Scientist: The target is the ATP-dependent Clp protease adapter protein ClpS from Actinomycetes.

Its sequence is: MGDTHATGGSTALASQAAASRAAAENPKWQVVVWDDPVNLMNYVEYVFRKHFGYTQDHSRTLMLRVHHEGKAVVATRSKERAEADVQALHGYGLQATMRPEARG

The starting minibinder is: MSEEERLFQRMAALFDDIFERHGLSPDVSFAELIRIIKSYAQYREIWRALQERRGRVEGREYSSFRRRILEYLAERYPRYLNFDFR

Predicted structure:
């Protein structure tokens, strides 16, 4: 079902219904990075810049959250993209998992 | 000797064993070195034991352990702190 976009359609009600159905059928997933004793802080920051293309300031903010809070949500996206992120982060040697975003 | 001191010594010994086998080389990427370290069951056992002792929400005690690890690496394997991520 994936990334269905409401296209065409003749009424706003039909477009709203299609968008609502797509959101309900394509929930987002959070990519979570966990702290560990062997990953240097500057390396974690580098990975966030390199893989996600984040700014240095945002990458540092996320890295500090990982370091001080033990983990951080570093991205939220479709299930398939989150899976790819987790695999890439494992390739960099980071501890990463994914979880469904809460609806609340 | 405290349990945290024992866990630190186990982690230091793991670093010694790994670096004797693999060395620190310009040809080994930092990502590869981390993956090698994390592939050892001893790494995962030590990490879990630390988390269980400190509670999952008290990062300050974990930060103290991390500081001790970094001090050990700075003293004995300073190239680890100066690795080129490339």

Colleague: All structures and binding effects here are model predictions, not experimental findings.

Scientist: What would you expect from swapping the binder's phenylalanine 30 to methionine and tyrosine 62 to leucine?

Colleague: Probably weaker binding. Phe30, in helix 2, rests against target Leu40 and Tyr43, while Tyr62 only grazes the target. The variant has no reliable placement, but a flexible methionine may fill that hydrophobic patch less well.

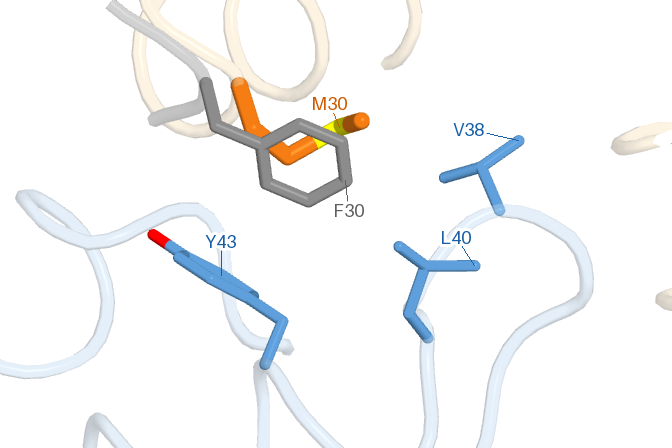
Phenylalanine 30 to methionine near target Leu40 and Tyr43, with the old side chain gray, the new orange and target residues blue. Here and below, any dashes link polar atoms that lie close in one sampled model; the description keeps to bonds found in a majority of the models.

Scientist: Do tyrosine 43 to arginine and arginine 66 to tyrosine strengthen or weaken binding?

Colleague: They are predicted to weaken it greatly, leaving the pose uncertain. In the parent sequence, Tyr43 covers target Pro37 and Val38. Arg66, in helix 4, forms a salt bridge with target Asp35 and hydrogen bonds to the backbone of Asp36 and Asn39. Tyrosine cannot supply that charge.

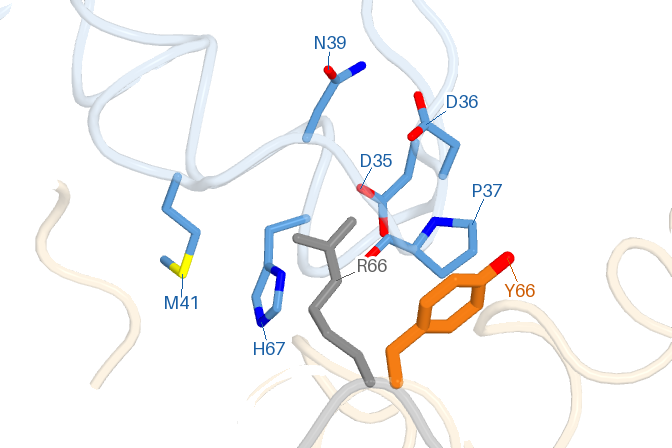
Arginine 66 to tyrosine, overlaid on the earlier pose, near target Asp35, Asp36 and Asn39.

Scientist: How do tyrosine 43 to leucine and arginine 86 to glutamate alter the interaction?

Colleague: The modelled interaction is much diminished, with no dependable pose. Arg86 only brushes target Tyr46, so I suspect the loss of the binder's Tyr43 ring from helix 3, though neither swap appears alone.

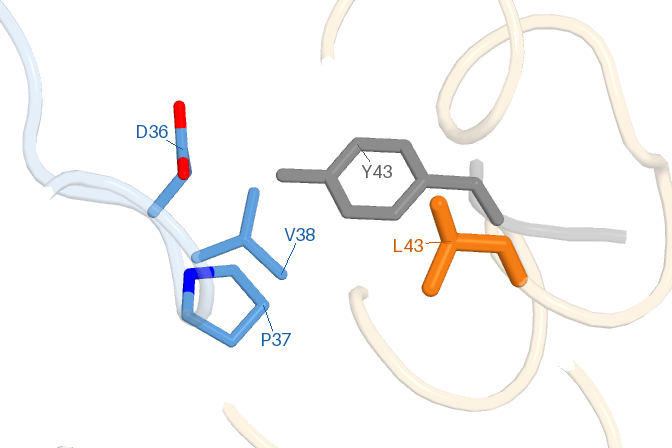
Tyrosine 43 to leucine near target Pro37 and Val38.

Scientist: Do lysine 38 to arginine and phenylalanine 85 to leucine improve binding?

Colleague: No, predicted binding is worse. Lys38, in helix 2, pairs with target Asp36 and hydrogen bonds to Gly93's backbone. Phe85, in the tail, lies against target Leu40, Asn42, Tyr43 and Tyr46. The new pose is unresolved, but keeping charge and hydrophobicity seems insufficient when the shapes change.

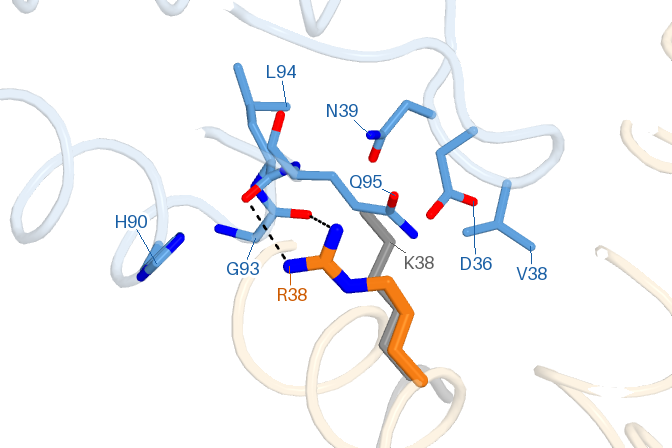
Lysine 38 to arginine near target Asp36 and Gly93.

Scientist: Would lysine 38 to glutamate and arginine 66 to tyrosine loosen the hold?

Colleague: Yes, the predicted hold loosens sharply, and no clear pose emerges. Both positive partners for target Asp35 and Asp36 disappear, and glutamate probably repels those acids.

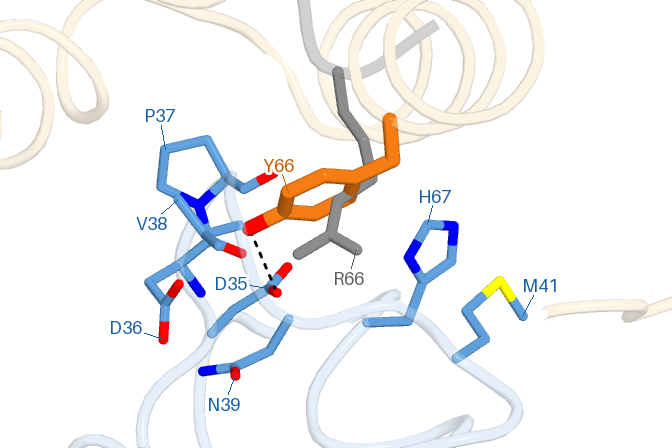
Arginine 66 to tyrosine near target Asp35, Asp36 and His67.

Scientist: What would you expect from glycine 59 to arginine and leucine 70 to asparagine?

Colleague: Probably much stronger binding, so this becomes the parent sequence. Both sit in helix 4. Leu70 only skims target Leu40, whereas Asn70 hydrogen bonds to Pro37's backbone, plausibly satisfying an exposed carbonyl. The binder's Lys38 and Tyr43 also gain hydrogen bonds to target Asn39 and Asp36, respectively. Position 59 makes no lasting contact either way, but could contribute indirectly.

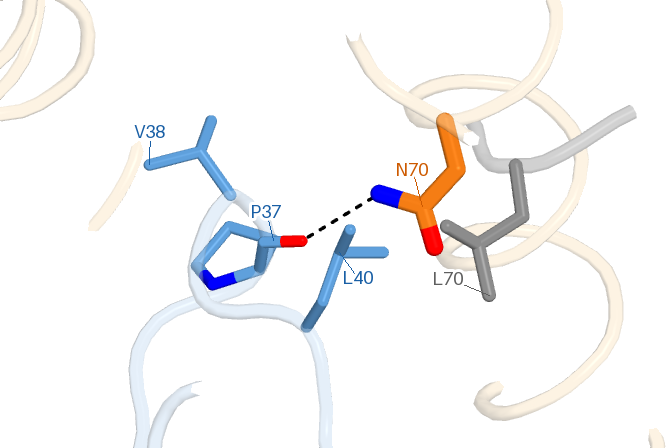
Leucine 70 to asparagine near target Pro37 and Leu40.

Scientist: Do isoleucine 34 to leucine and arginine 44 to glutamine strengthen or weaken binding?

Colleague: They are predicted to strengthen it, and both carry forward. Leu34 keeps isoleucine's contacts with target Val38, Tyr43 and Gly93. Gln44's amide hydrogen bonds to target Gln95, where arginine had no stable partner. The binder's Trp47 also shifts its packing from target Asp35 and Pro37 toward Trp34 and Gln95. Either swap could be responsible.

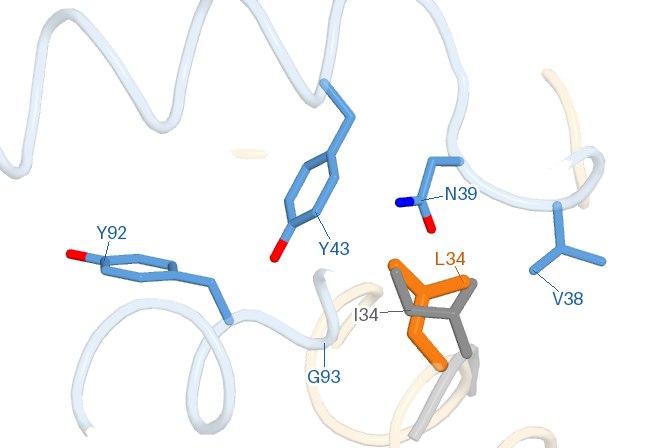
Isoleucine 34 to leucine near target Val38, Tyr43 and Gly93.

Scientist: How do phenylalanine 30 to valine and leucine 81 to phenylalanine alter the interaction?

Colleague: It is greatly diminished in the prediction, without a trustworthy pose. Both positions face target Leu40, Leu81 only lightly. Valine may leave a gap, and the added ring may crowd its neighbours.

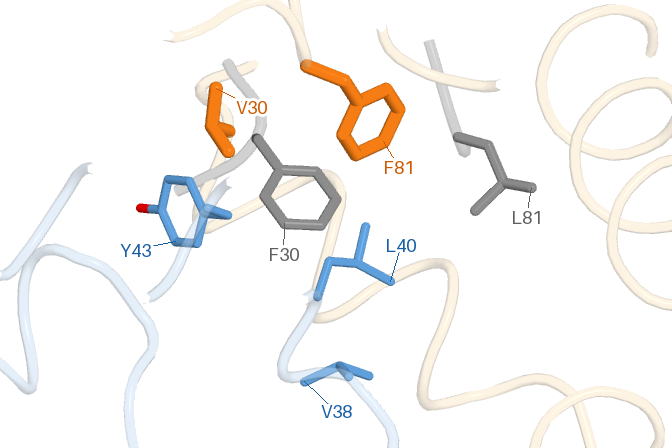
Phenylalanine 30 to valine and leucine 81 to phenylalanine near target Leu40 and Tyr43.

Scientist: Do glutamine 44 to asparagine and phenylalanine 85 to aspartate improve binding?

Colleague: No, computed binding is worse. The shorter Asn44 loses the hydrogen bond to target Gln95. Asp85 still touches target Tyr46 but gives up Asn42 and Tyr43. The binder's Phe83 moves against both tyrosines, apparently without making up the loss.

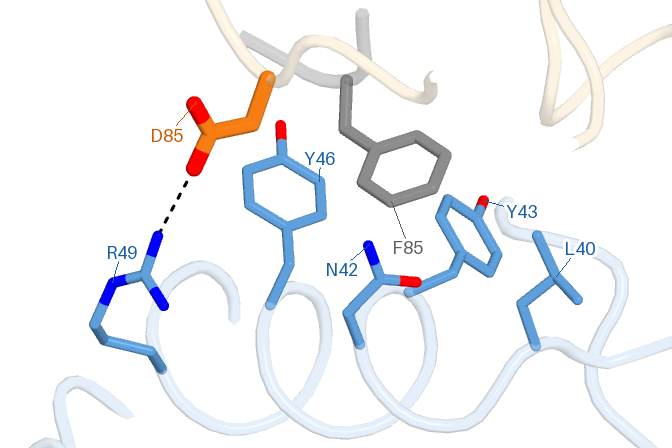
Phenylalanine 85 to aspartate near target Asn42, Tyr43 and Tyr46.

Scientist: Would glutamine 51 to arginine and tyrosine 62 to methionine loosen the hold?

Colleague: Yes, the modelled hold is far looser. Arg51 loses glutamine's hydrogen bond to target Asp35's backbone, and the binder's Tyr43 lets go of Asp36. Met62 does settle against target Pro37, but extra hydrophobic contact seems a poor trade for those polar bonds.

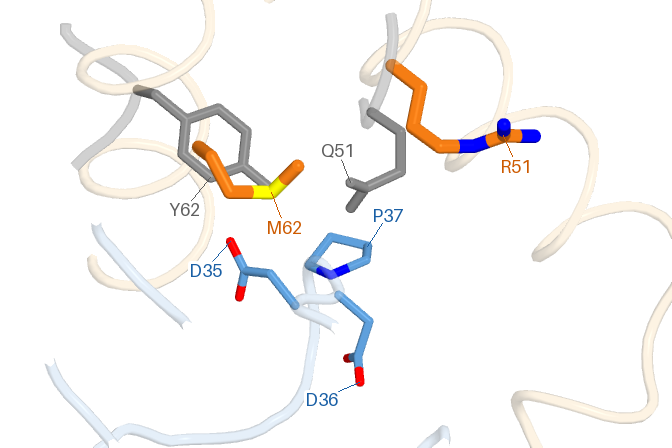
Glutamine 51 to arginine and tyrosine 62 to methionine near target Asp35 and Pro37, with the old binder overlaid on the new pose.

Scientist: What would you expect from lysine 38 to glycine and tyrosine 62 to glutamate?

Colleague: Probably far weaker binding, with the placement uncertain. Glycine removes the side chain linking target Asp36, Asn39 and Gly93, and may destabilize helix 2. Glu62 would also put negative charge near target Asp35.

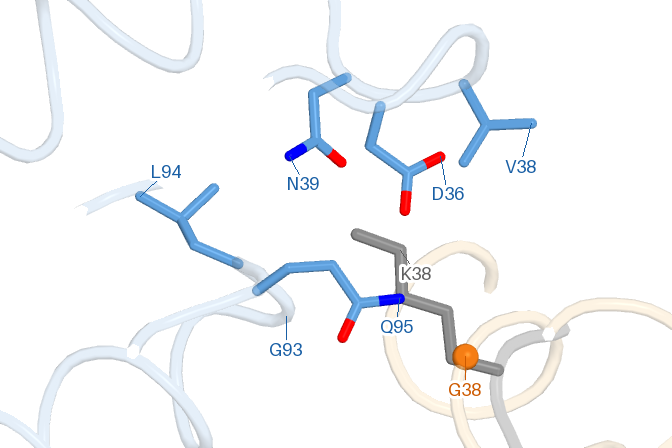
Lysine 38 to glycine, overlaid on the earlier pose, near target Asp36, Asn39 and Gly93.

Scientist: Do lysine 38 to glutamate and phenylalanine 85 to alanine strengthen or weaken binding?

Colleague: They are predicted to weaken it severely, and the pose is unclear. Glutamate would confront target Asp36 with like charge, while alanine is probably too small to cover target Tyr43 and Tyr46.

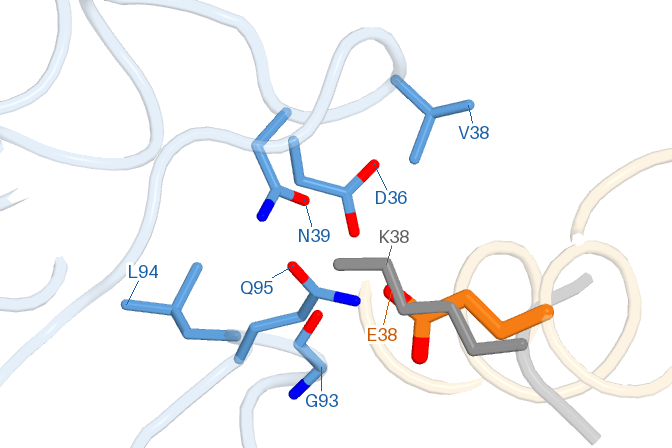
Lysine 38 to glutamate near target Asp36 and Asn39.

Scientist: How do phenylalanine 30 to valine and lysine 38 to threonine alter the interaction?

Colleague: The computed interaction is much diminished. Val30 keeps target Tyr43 but loses Leu40. Thr38 hardly reaches target Gly93 and forfeits lysine's salt bridge and hydrogen bonds, while the binder's Gln44 releases Gln95. Both replacements look too short.

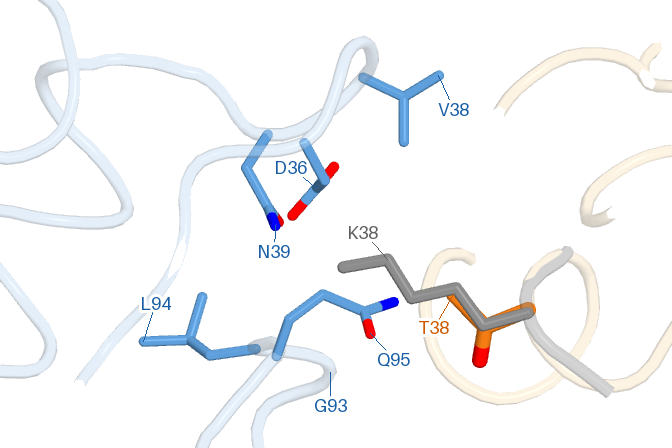
Lysine 38 to threonine near target Asp36, Asn39 and Gly93.

Scientist: Do glutamine 51 to methionine and tyrosine 77 to phenylalanine improve binding?

Colleague: Yes, in the prediction, and this becomes the parent sequence. Met51, in helix 3, lies against target Asp35 instead of bonding to its backbone, so that bond alone seems dispensable. The binder's Tyr62 gains a hydrogen bond to Asp35, and Asn70 regains its intermittent one to Pro37's backbone. Loop position 77 has no consistent target contact, so its role is unexplained.

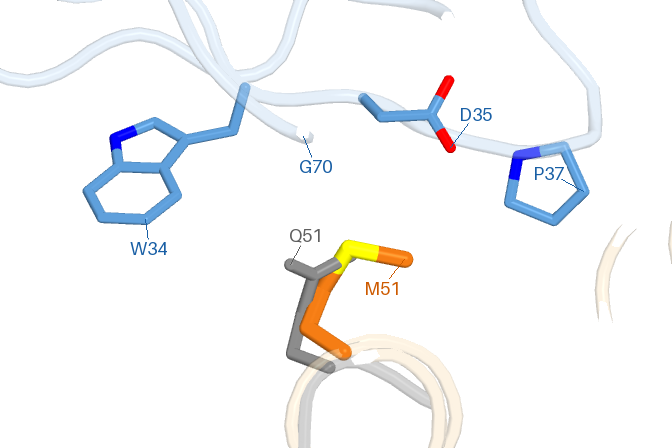
Glutamine 51 to methionine near target Trp34 and Asp35.

Scientist: Would aspartate 17 to arginine and tryptophan 47 to tyrosine loosen the hold?

Colleague: No, the predicted hold is about the same, and the parent sequence stays. Position 17 does not engage the target. Tyr47 keeps the hydrogen bond to target Asp35's backbone and trades Trp34 for Pro37, although the binder's Met51 slips off Asp35. Either ring may serve here.

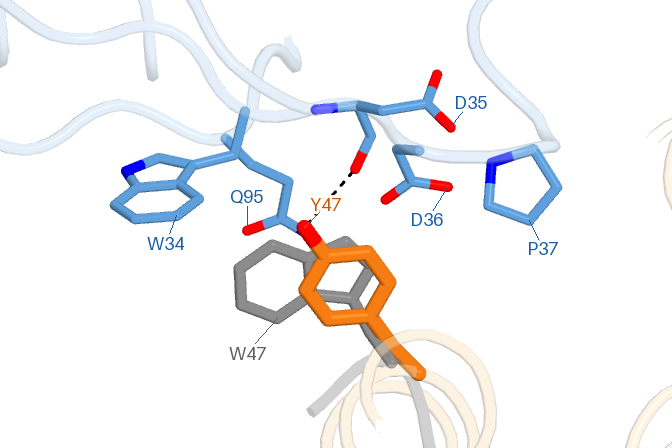
Tryptophan 47 to tyrosine near target Trp34, Asp35 and Pro37.

Scientist: What would you expect from phenylalanine 19 to alanine with tryptophan 47 to tyrosine?

Colleague: Probably much weaker binding. Tyr47 makes the same contacts as in the previous design, so suspicion falls on Ala19, in helix 1. Neither residue at 19 holds the target, but the ring may support the binder's fold. The binder's Gln44 also loses its bond to target Gln95.

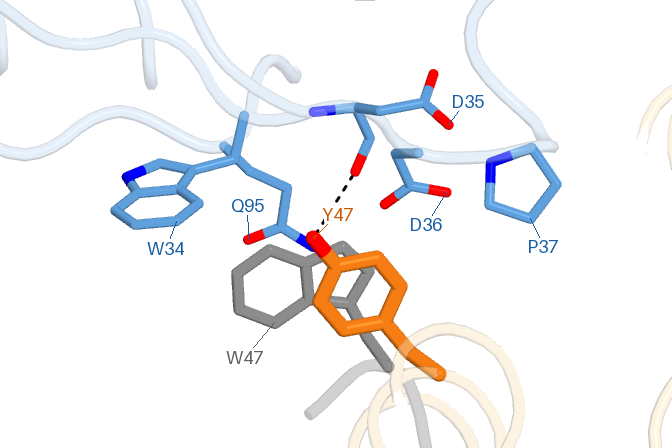
Tryptophan 47 to tyrosine near target Asp35, Asp36 and Gln95.

Scientist: Which design is best overall?

Colleague: The one carrying Leu34, Gln44, Met51, Arg59, Asn70 and Phe77, predicted to bind far better than the start.

Its sequence is: MSEEERLFQRMAALFDDIFERHGLSPDVSFAELLRIIKSYAQYQEIWRALMERRGRVERREYSSFRRRINEYLAERFPRYLNFDFR

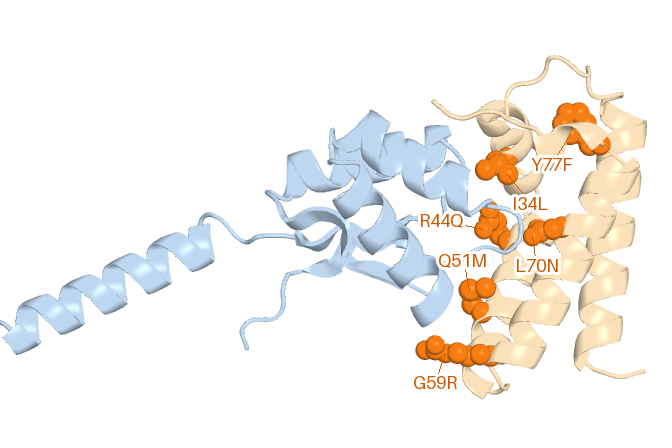
The final complex, with the target pale blue, the binder pale orange and side chains differing from the start as orange spheres.

Scientist: What does this target want from a binder?

Colleague: The predictions favor positive side chains facing its acidic loop: Lys38 at target Asp36, and Arg54 and Arg66 at Asp35. They also favor hydrogen bond donors there, namely the binder's Tyr43, Tyr62, Asn70 and Tyr80, with tryptophan or tyrosine at 47 and a glutamine at 44 long enough to reach target Gln95. The target's Val38, Leu40, Tyr43 and Tyr46 suit bulky hydrophobic cover from the binder's Phe30, Leu34 and Phe85.

Since the swaps come in pairs, individual assignments remain inferences. Still, the predictions argue against acids near the target's aspartates, replacing Lys38 or Arg66, giving up the rings at 30, 43 or 85, and trimming residues like Phe19 that may hold the binder together.